# A nanobody against a helical face of a HEAT repeat protein

The surface covered by this nanobody was mostly helical, with leucine and alanine side chains lying among charged and polar ones. It belonged to a HEAT repeat domain-containing protein from Bacillota.

Target sequence: MEQHDLSKIQKLQEKGKSDKIIKYLSSSDDTVVVAALEALSRIKDEDSVNSIAHMIDNPDPKIRVEAAKALGSIGTEYAKTYLLHRLNAEQDETVKAAIKEALHTLAEHH

Starting binder sequence: QLQLVESGGGLVQPGGSLRLSCEASGFISSISIDYWYRQAPGKQRELVAFIFSDGETKYADSVKGRFTISRDNAKNTVYLQMNSLRPEDTAIYYCAKTQLVRGGIYDYWGKGTPVTVSS

Co-folded model of the target and the binder:
């Protein structure tokens, strides 16, 4: 079940099927959500970036950390906007650290 | 509108020190990141250091322990103290700022100040 979803996400990533991977972001299994975030960050199309950016406001701080990492690896000005905006409102110190590291990664690429 | 002006570049011998300044004029948001980048001839621009509005700093591995970024909010000025300079530090140094204003971000770049490290 979980392993089947992870394998399917990998295959969808290889085919660039971001529209199908985005549906996994609604999984109740955090491992599946994280795998979907990672896959979308490698595709980097507009739909992938937008869906990851939405997850930066997720109520679960563990998911916000993974969304910040995914945005940092994308390397776009759009990702920088969401990261800086969320940093301004973020109260969780672990999430703040992940956002700052993501902003550092973005700065290194441009 | 915000303008950034670098100063303090020049020619220095290996092992020497320079302090670069980046003065901002115009509106400055409380939510910002200030940066120093450098670009050597024929190379891509690379991040040297940056400082968040809360004072936390990060550095490129190549300059850790030798360079220090700092900010004087009263003067709207960001500094780069460069110690133990090496020939490979030769580059045009640019300051930059990203700031959050009314839900949007804006990037600003200085014109650059040249640094040459040579005997």
């Amino acid at each position: 079940m979980e392993q089947h979803d992870l394998s399917k996400i990998q295959k969808l990533q290889e085919k660039g099927k971001s529209d199908k991977i985005i549906k996994y972001l609604s999984s109740s299994d955090d491992t599946v959500v994280v795998a979907a975030l990672e896959a979308l960050s490698r595709i980097k199309d507009e739909d992938s970036v937008n869906s990851i950016a939405h997850m930066i406001d997720n109520p679960d701080p563990k998911i916000r950390v993974e969304a910040a990492k995914a945005l940092g690896s994308i390397g776009t000005e759009y990702a920088k906007t969401y990261l800086l905006h969320r940093l301004n409102a973020e109260q969780d110190e672990t999430v703040k650290a992940a956002i700052k590291e993501a902003l550092h990664t973005l700065a290194e690429h441009h | 509108q915000l303008q950034l002006v670098e100063s303090g570049g020049g020619l220095v011998q290996p092992g020497g020190s320079l302090r670069l300044s980046c003065e901002a004029s115009g509106f400055i948001s409380s939510i910002s990141i200030d940066y120093w980048y450098r670009q050597a001839p024929g190379k891509q621009r690379e991040l040297v250091a940056f400082i968040f509005s809360d004072g936390e700093t990060k550095y490129a591995d190549s300059v850790k322990g030798r360079f220090t970024i700092s900010r004087d909010n009263a003067k709207n000025t960001v500094y780069l103290q460069m110690n133990s300079l090496r020939p490979e530090d030769t580059a045009i140094y640019y300051c930059a700022k990203t700031q959050l204003v009314r839900g949007g971000i804006y990037d600003y770049w200085g014109k650059g100040t040249p640094v040459t490290v040579s005997s």

All structures were modeled, so every effect on binding described here is a prediction rather than a measurement. Each round compared a variant with the reference, the best design up to that point, and replacements were carried forward only if they improved on it. Numbering is sequential along each chain and follows no antibody scheme.

## CDR2 and its partner loops

In round 1, F52L/E56F left the nanobody a far weaker predicted binder. In the binder's CDR2, Phe52 had rested against target Leu87, Lys100 and Leu103, while Glu56 had formed a salt bridge with that lysine. The variant could not be placed reliably on the target. Either the smaller side chain or the lost charge could have been responsible.

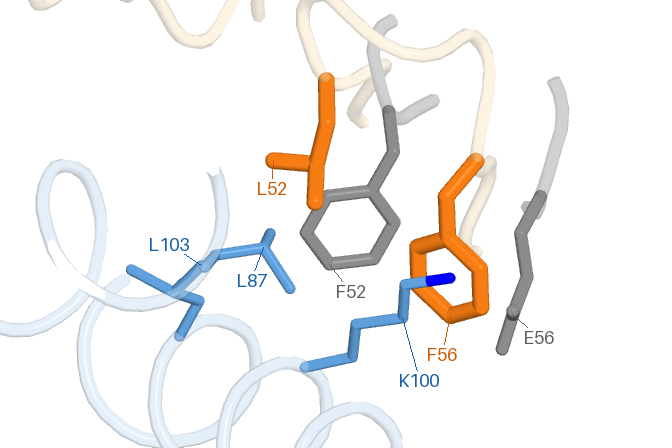
F52L/E56F is shown with the old side chains in gray, the new ones in orange, and target Leu87, Lys100 and Leu103 in blue. Only one of the repeated predictions is pictured each time, with dashes for its possible hydrogen bonds; the text goes by what most predictions agree on, which may be fewer bonds.

Carrying I33D/K58R in round 2, the binder was expected to attach far less firmly. Its Ile33, in CDR1, had touched target Leu84 and Leu103, and its Lys58 had paired with target Glu101 while lying against Lys100 and His104. No dependable binding geometry emerged. Arginine preserved the positive charge, so a carboxylate facing two leucines seemed the likelier cause.

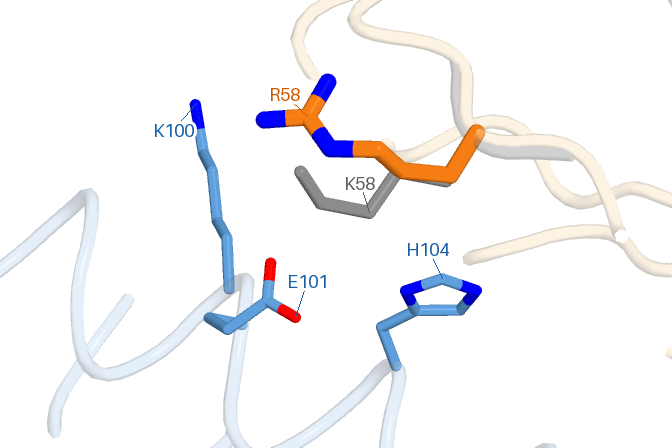
K58R is overlaid on the reference pose beside target Lys100, Glu101 and His104.

Round 3 introduced E56F/T98L, and the predicted outcome was a steep decline. The binder gave up the charge with which Glu56 had engaged target Lys100, and its CDR3 gained bulk where Thr98 had met target Lys80. The modeled complex was too uncertain to show which mattered more.

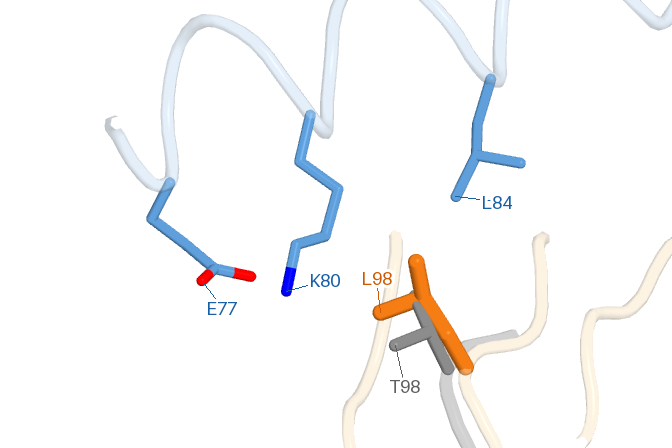
T98L is shown with target Glu77, Lys80 and Leu84.

In round 4, Y35W/F52E made the nanobody a much weaker binder in the model, with no well-defined position on the target. Binder Tyr35 had covered target Ala107, and binder Phe52 had met target Leu87, Lys100 and Leu103. Burying glutamate beside leucines would be costly, although the larger ring at position 35 could also have contributed.

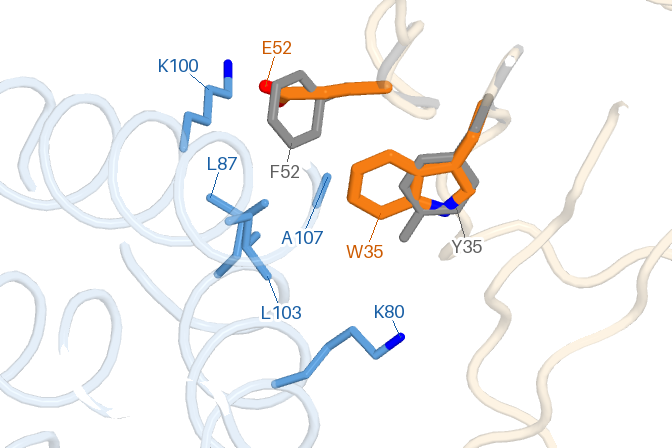
Y35W/F52E is superimposed on the reference pose with target Lys80, Leu87, Lys100, Leu103 and Ala107.

With L100Y/D107K in round 5, the binder was predicted to hold on far less firmly. Its Leu100 had lain against target Leu84, His85 and Asn88, and its Asp107 had formed a salt bridge with target Lys80 near the like-charged Glu77. Reversing that charge might have suited the glutamate but repelled the lysine, while tyrosine might have crowded the helix. No trustworthy pose was available to check either idea.

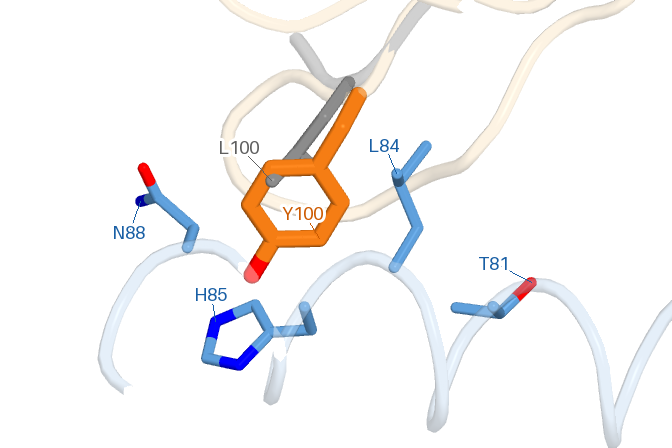
L100Y is laid onto the reference pose near target Thr81, Leu84, His85 and Asn88.

Round 6 made a single replacement, F52R, and computed binding fell sharply. The variant found no convincing placement, and here the loss could be assigned to binder position 52. Arginine probably suited the site poorly because it brought a positive charge beside target Lys100 and a strongly hydrated group against Leu87 and Leu103.

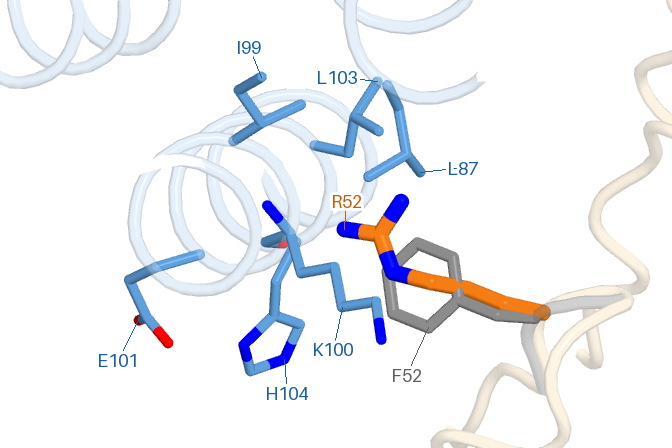
F52R is overlaid on the reference pose among target residues including Leu87, Lys100 and Leu103.

In round 7, F52D left the nanobody a far poorer predicted binder, again without a reliable pose. Aspartate could in principle have paired with target Lys100, but it offered little to the neighboring leucines. Since both charges fared badly, binder Phe52 appeared to matter for its broad nonpolar surface, which could also lie along the lysine's hydrocarbon stem.

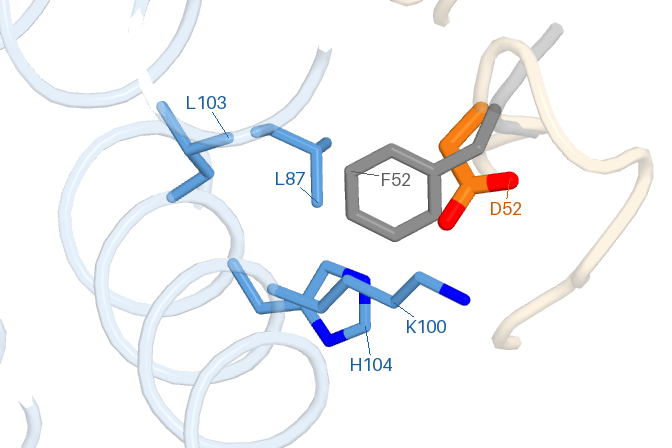
F52D is shown with target Leu87, Lys100, Leu103 and His104.

Carrying F50H/D54Y in round 8, the binder was expected to attach much more loosely. Its Phe50 had contacted target Leu103 and His104, and its Asp54 had formed a salt bridge with target Lys100. The pair made one contact more polar and removed the charge from the other. The variant's position was uncertain, and the two effects could not be separated.

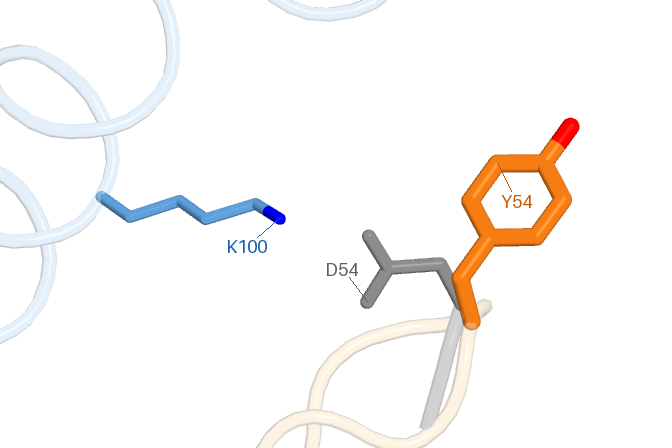
D54Y is superimposed on the reference pose next to target Lys100.

## CDR3 and the nonpolar contacts along the helices

Round 9 brought G104L/I105A, and the predicted outcome was an improvement, making this variant the reference. Binder Gly104 had made no steady contact, and leucine there only grazed target Thr81. Binder Ile105 had touched target Lys80, Thr81 and Leu84; alanine kept the first two and added a backbone hydrogen bond to Thr81. Binder Ile31 also lost touch with target Leu84. The smaller side chain at 105 may have let the backbone approach the helix, but neither replacement was tested alone.

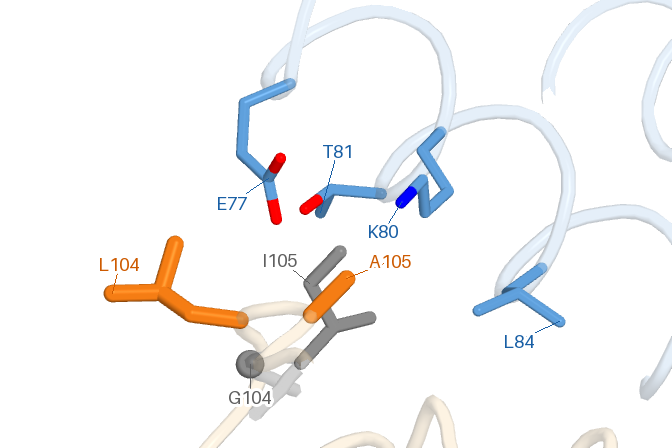
G104L/I105A is shown with target Glu77, Lys80, Thr81 and Leu84.

In round 10, I31L/L100K produced a far weaker predicted binder that could not be positioned with confidence. In the reference, binder Ile31 had touched target Asn88, and binder Leu100 had covered target Leu84 and His85. Putting a charge on that patch was the more drastic chemical change, though the altered branching at position 31 could not be excluded.

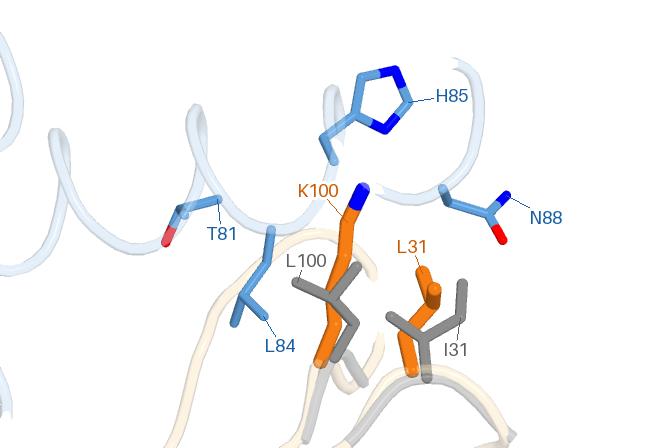
I31L/L100K is shown with target Thr81, Leu84, His85 and Asn88.

With Y35W alone in round 11, the binder was computed to attach less firmly. Tryptophan rested on target Ala107 as tyrosine had, but binder Leu47, in the framework, lost its contact with target Glu108. The larger ring gained no new partner and may have disturbed the fit nearby.

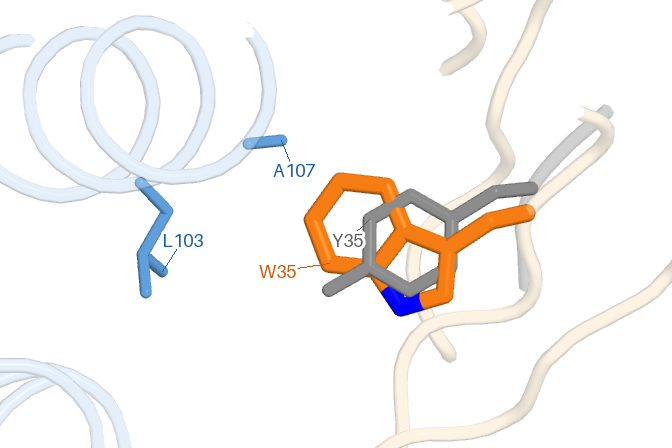
Y35W is shown beside target Leu103 and Ala107.

Round 12 introduced F50M/G103F, and predicted binding improved, so both replacements entered the reference. Binder Phe50 had by then been resting only on target His104, whereas the flexible methionine reached Ala107 as well. In CDR3, Gly103 had made a backbone hydrogen bond to target His85, and phenylalanine gave this up for a glancing contact with target Thr81. The contacts pointed toward methionine as the source of the gain, but the paired change could not establish that.

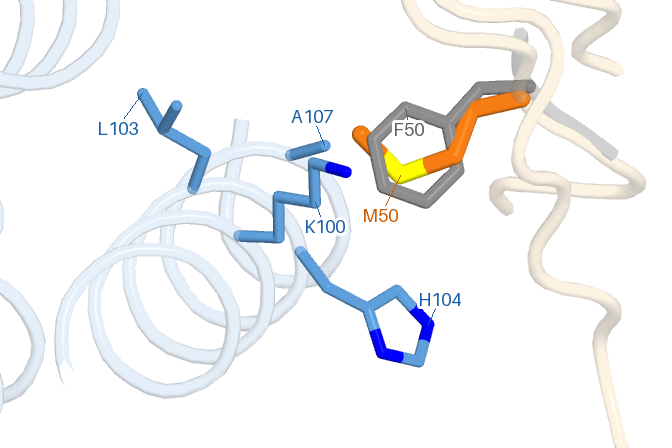
F50M is shown with target Lys100, Leu103, His104 and Ala107.

In round 13, T98L/L100Y left the nanobody a much weaker binder by prediction, with no credible pose. Binder Thr98 had met target Lys80, and binder Leu100 had met target Leu84 and His85. Both replacements added bulk, and each had appeared in an earlier unfavorable pair. That suggested limited room under CDR3, without isolating either position.

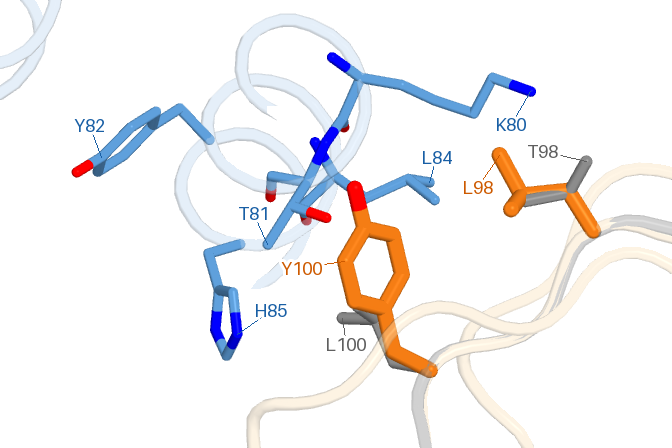
T98L/L100Y is laid onto the reference pose with target Lys80, Thr81, Tyr82, Leu84 and His85.

Carrying I33V in round 14, the binder was expected to attach more firmly, and this variant became the reference. Isoleucine had pressed against target Leu84 and Leu103, while valine merely brushed Leu84. Other residues gained, however: binder Met50 reached target Leu103, binder Thr98 reached target Leu84, and binder Leu100 reached target Thr81. Trimming one carbon apparently let the surrounding side chains settle closer.

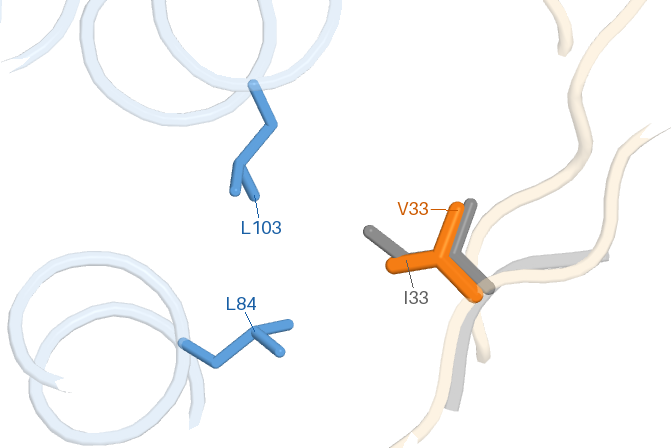
I33V is shown with target Leu84 and Leu103.

Round 15 tested Y35L/L100M, and the computed outcome was a decline. Leucine at binder position 35 scarcely reached target Ala107, which tyrosine had covered, while methionine at 100 retained the contacts with target Thr81, Leu84 and His85. Binder Ile31 regained target Leu84, but binder Met50 and Thr98 lost target Leu103 and Leu84, respectively. Losing the ring was a plausible cause, though methionine may have shared in the effect.

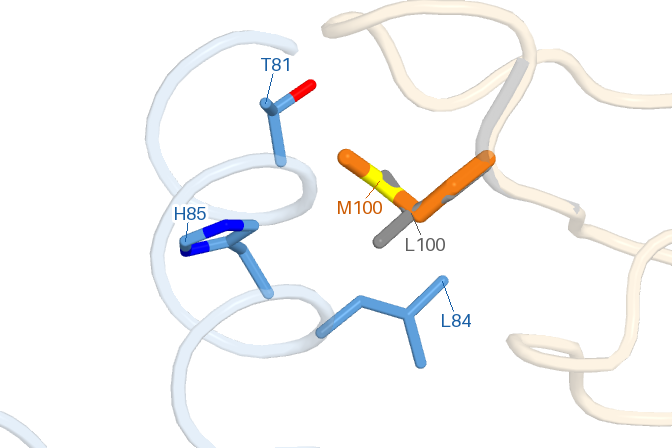
L100M is shown with target Thr81, Leu84 and His85.

## The rim of the interface

In round 16, I31N/L104Q left the nanobody about as good a predicted binder, and the reference stood. Asparagine kept binder Ile31's contact with target Asn88 and added a hydrogen bond to the backbone of target Leu84. Glutamine, like leucine, only skimmed target Thr81. Losses elsewhere may have offset the new bond: binder Thr98 and Ala105 drew away from target Leu84 and Lys80, respectively, and binder Asp107 lost a hydrogen bond to target His110.

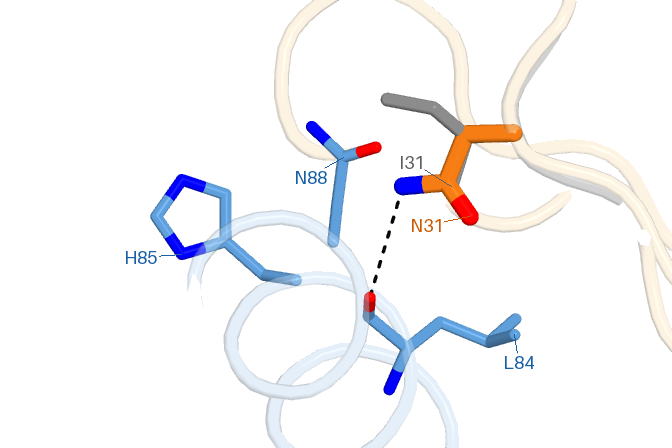
I31N is shown with target Leu84, His85 and Asn88.

With Y106F in round 17, the binder was predicted to attach with roughly equal firmness, and the replacement was not kept. Neither ring made a lasting contact with the target, which probably explained why the hydroxyl was dispensable. Binder Met50 lost its contact with target Leu103 at no evident cost.

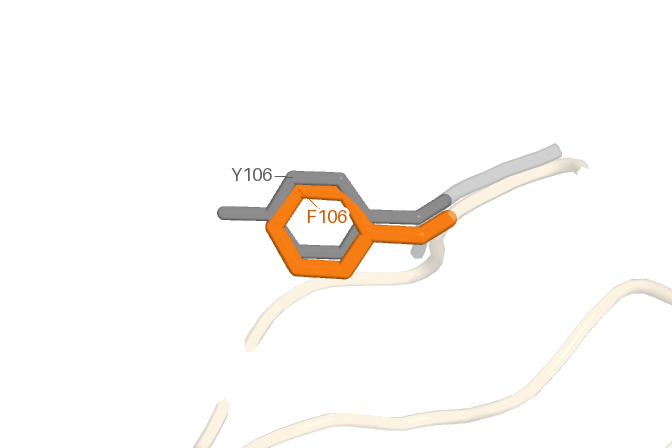
Y106F is shown with no target residue near enough to be drawn.

Round 18 introduced K58Y/F103D, with essentially no change in computed binding and no new reference. Tyrosine kept binder Lys58's contact with target His104 but lost the one with Lys100 and the salt bridge to Glu101. Binder Phe103 had only grazed target Thr81 and His85, whereas aspartate lay against the histidine and hydrogen-bonded to it. Binder Met50, Leu100 and Asp107 also lost their respective links to target Leu103, Thr81 and His110. Gains and losses may have canceled, or each may have been small.

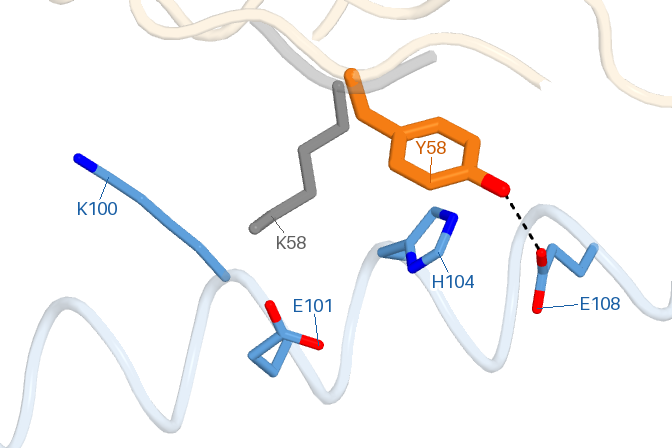
K58Y is shown with target Lys100, Glu101, His104 and Glu108.

In round 19, I31Q/K58R gave a binder of about equal predicted strength and was not carried forward. Glutamine touched target Asn88 as isoleucine had, and arginine preserved the salt bridge to target Glu101 and the contact with His104, though not that with Lys100. Binder Met50 and Leu100 slipped from target Leu103 and Thr81, respectively. The tolerance of K58R here, albeit in a different background, supported I33D as the main liability in round 2.

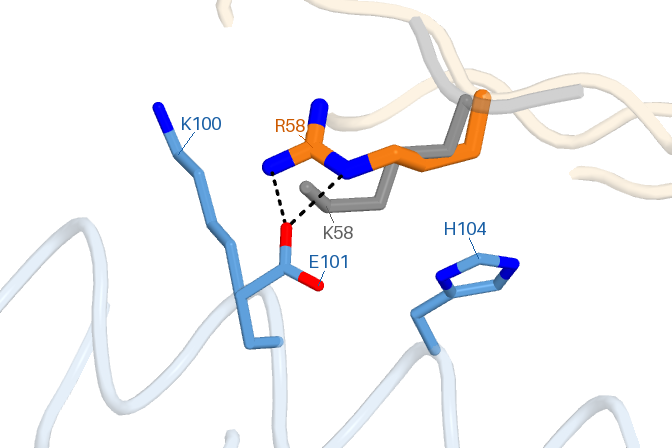
K58R is shown with target Lys100, Glu101 and His104.

## The interface as a whole

The best design was the variant from round 14, which carried I33V/F50M/G103F/G104L/I105A and was predicted to bind far better than the start.

Final binder sequence: QLQLVESGGGLVQPGGSLRLSCEASGFISSISVDYWYRQAPGKQRELVAMIFSDGETKYADSVKGRFTISRDNAKNTVYLQMNSLRPEDTAIYYCAKTQLVRFLAYDYWGKGTPVTVSS

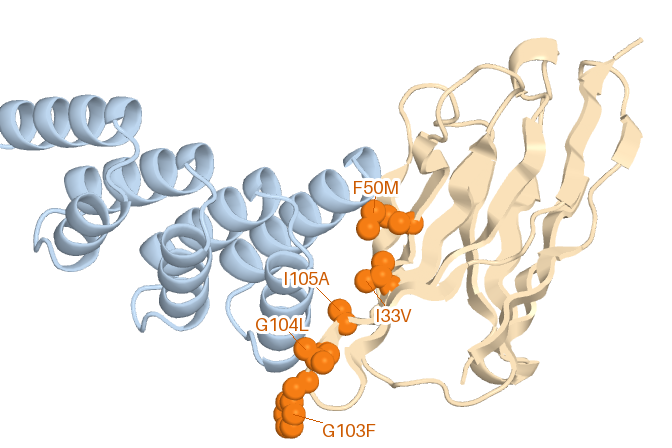
The whole final complex is shown with the target in pale blue, the binder in pale orange and the side chains that differ from the start as orange spheres.

The predictions favored a closely fitted nonpolar center. On the binder, this meant Phe52 against target Lys100 and Leu103, Tyr35 over target Ala107, and Leu100 against target Thr81, Leu84 and His85. The flexible binder Met50, which arrived together with Phe103, spanned target Leu103, His104 and Ala107. Compact side chains completed the fit: valine at binder position 33, threonine at 98, and alanine at 105 in company with Leu104.

Around that center, the favored design kept complementary charges: binder Asp54 and Glu56 for target Lys100, binder Lys58 for target Glu101, and binder Asp107 for target Lys80, although none was tested alone. The framework also took part, with Tyr37 and Arg45 hydrogen-bonding to the target backbone at Ala107 and His110, and framework Leu47 and Trp109 lying against the same stretch. Binder positions 31, 58, 103, 104 and 106 accepted other side chains with little predicted effect.

The predictions argued most directly against a charge of either sign at binder position 52 and against tryptophan at 35. On the weaker evidence of paired replacements, they also disfavored charges at 33 or 100, greater bulk at 98 and 100, leucine at 35 or 52, histidine at 50, and loss of the acidic side chains facing the target's lysines.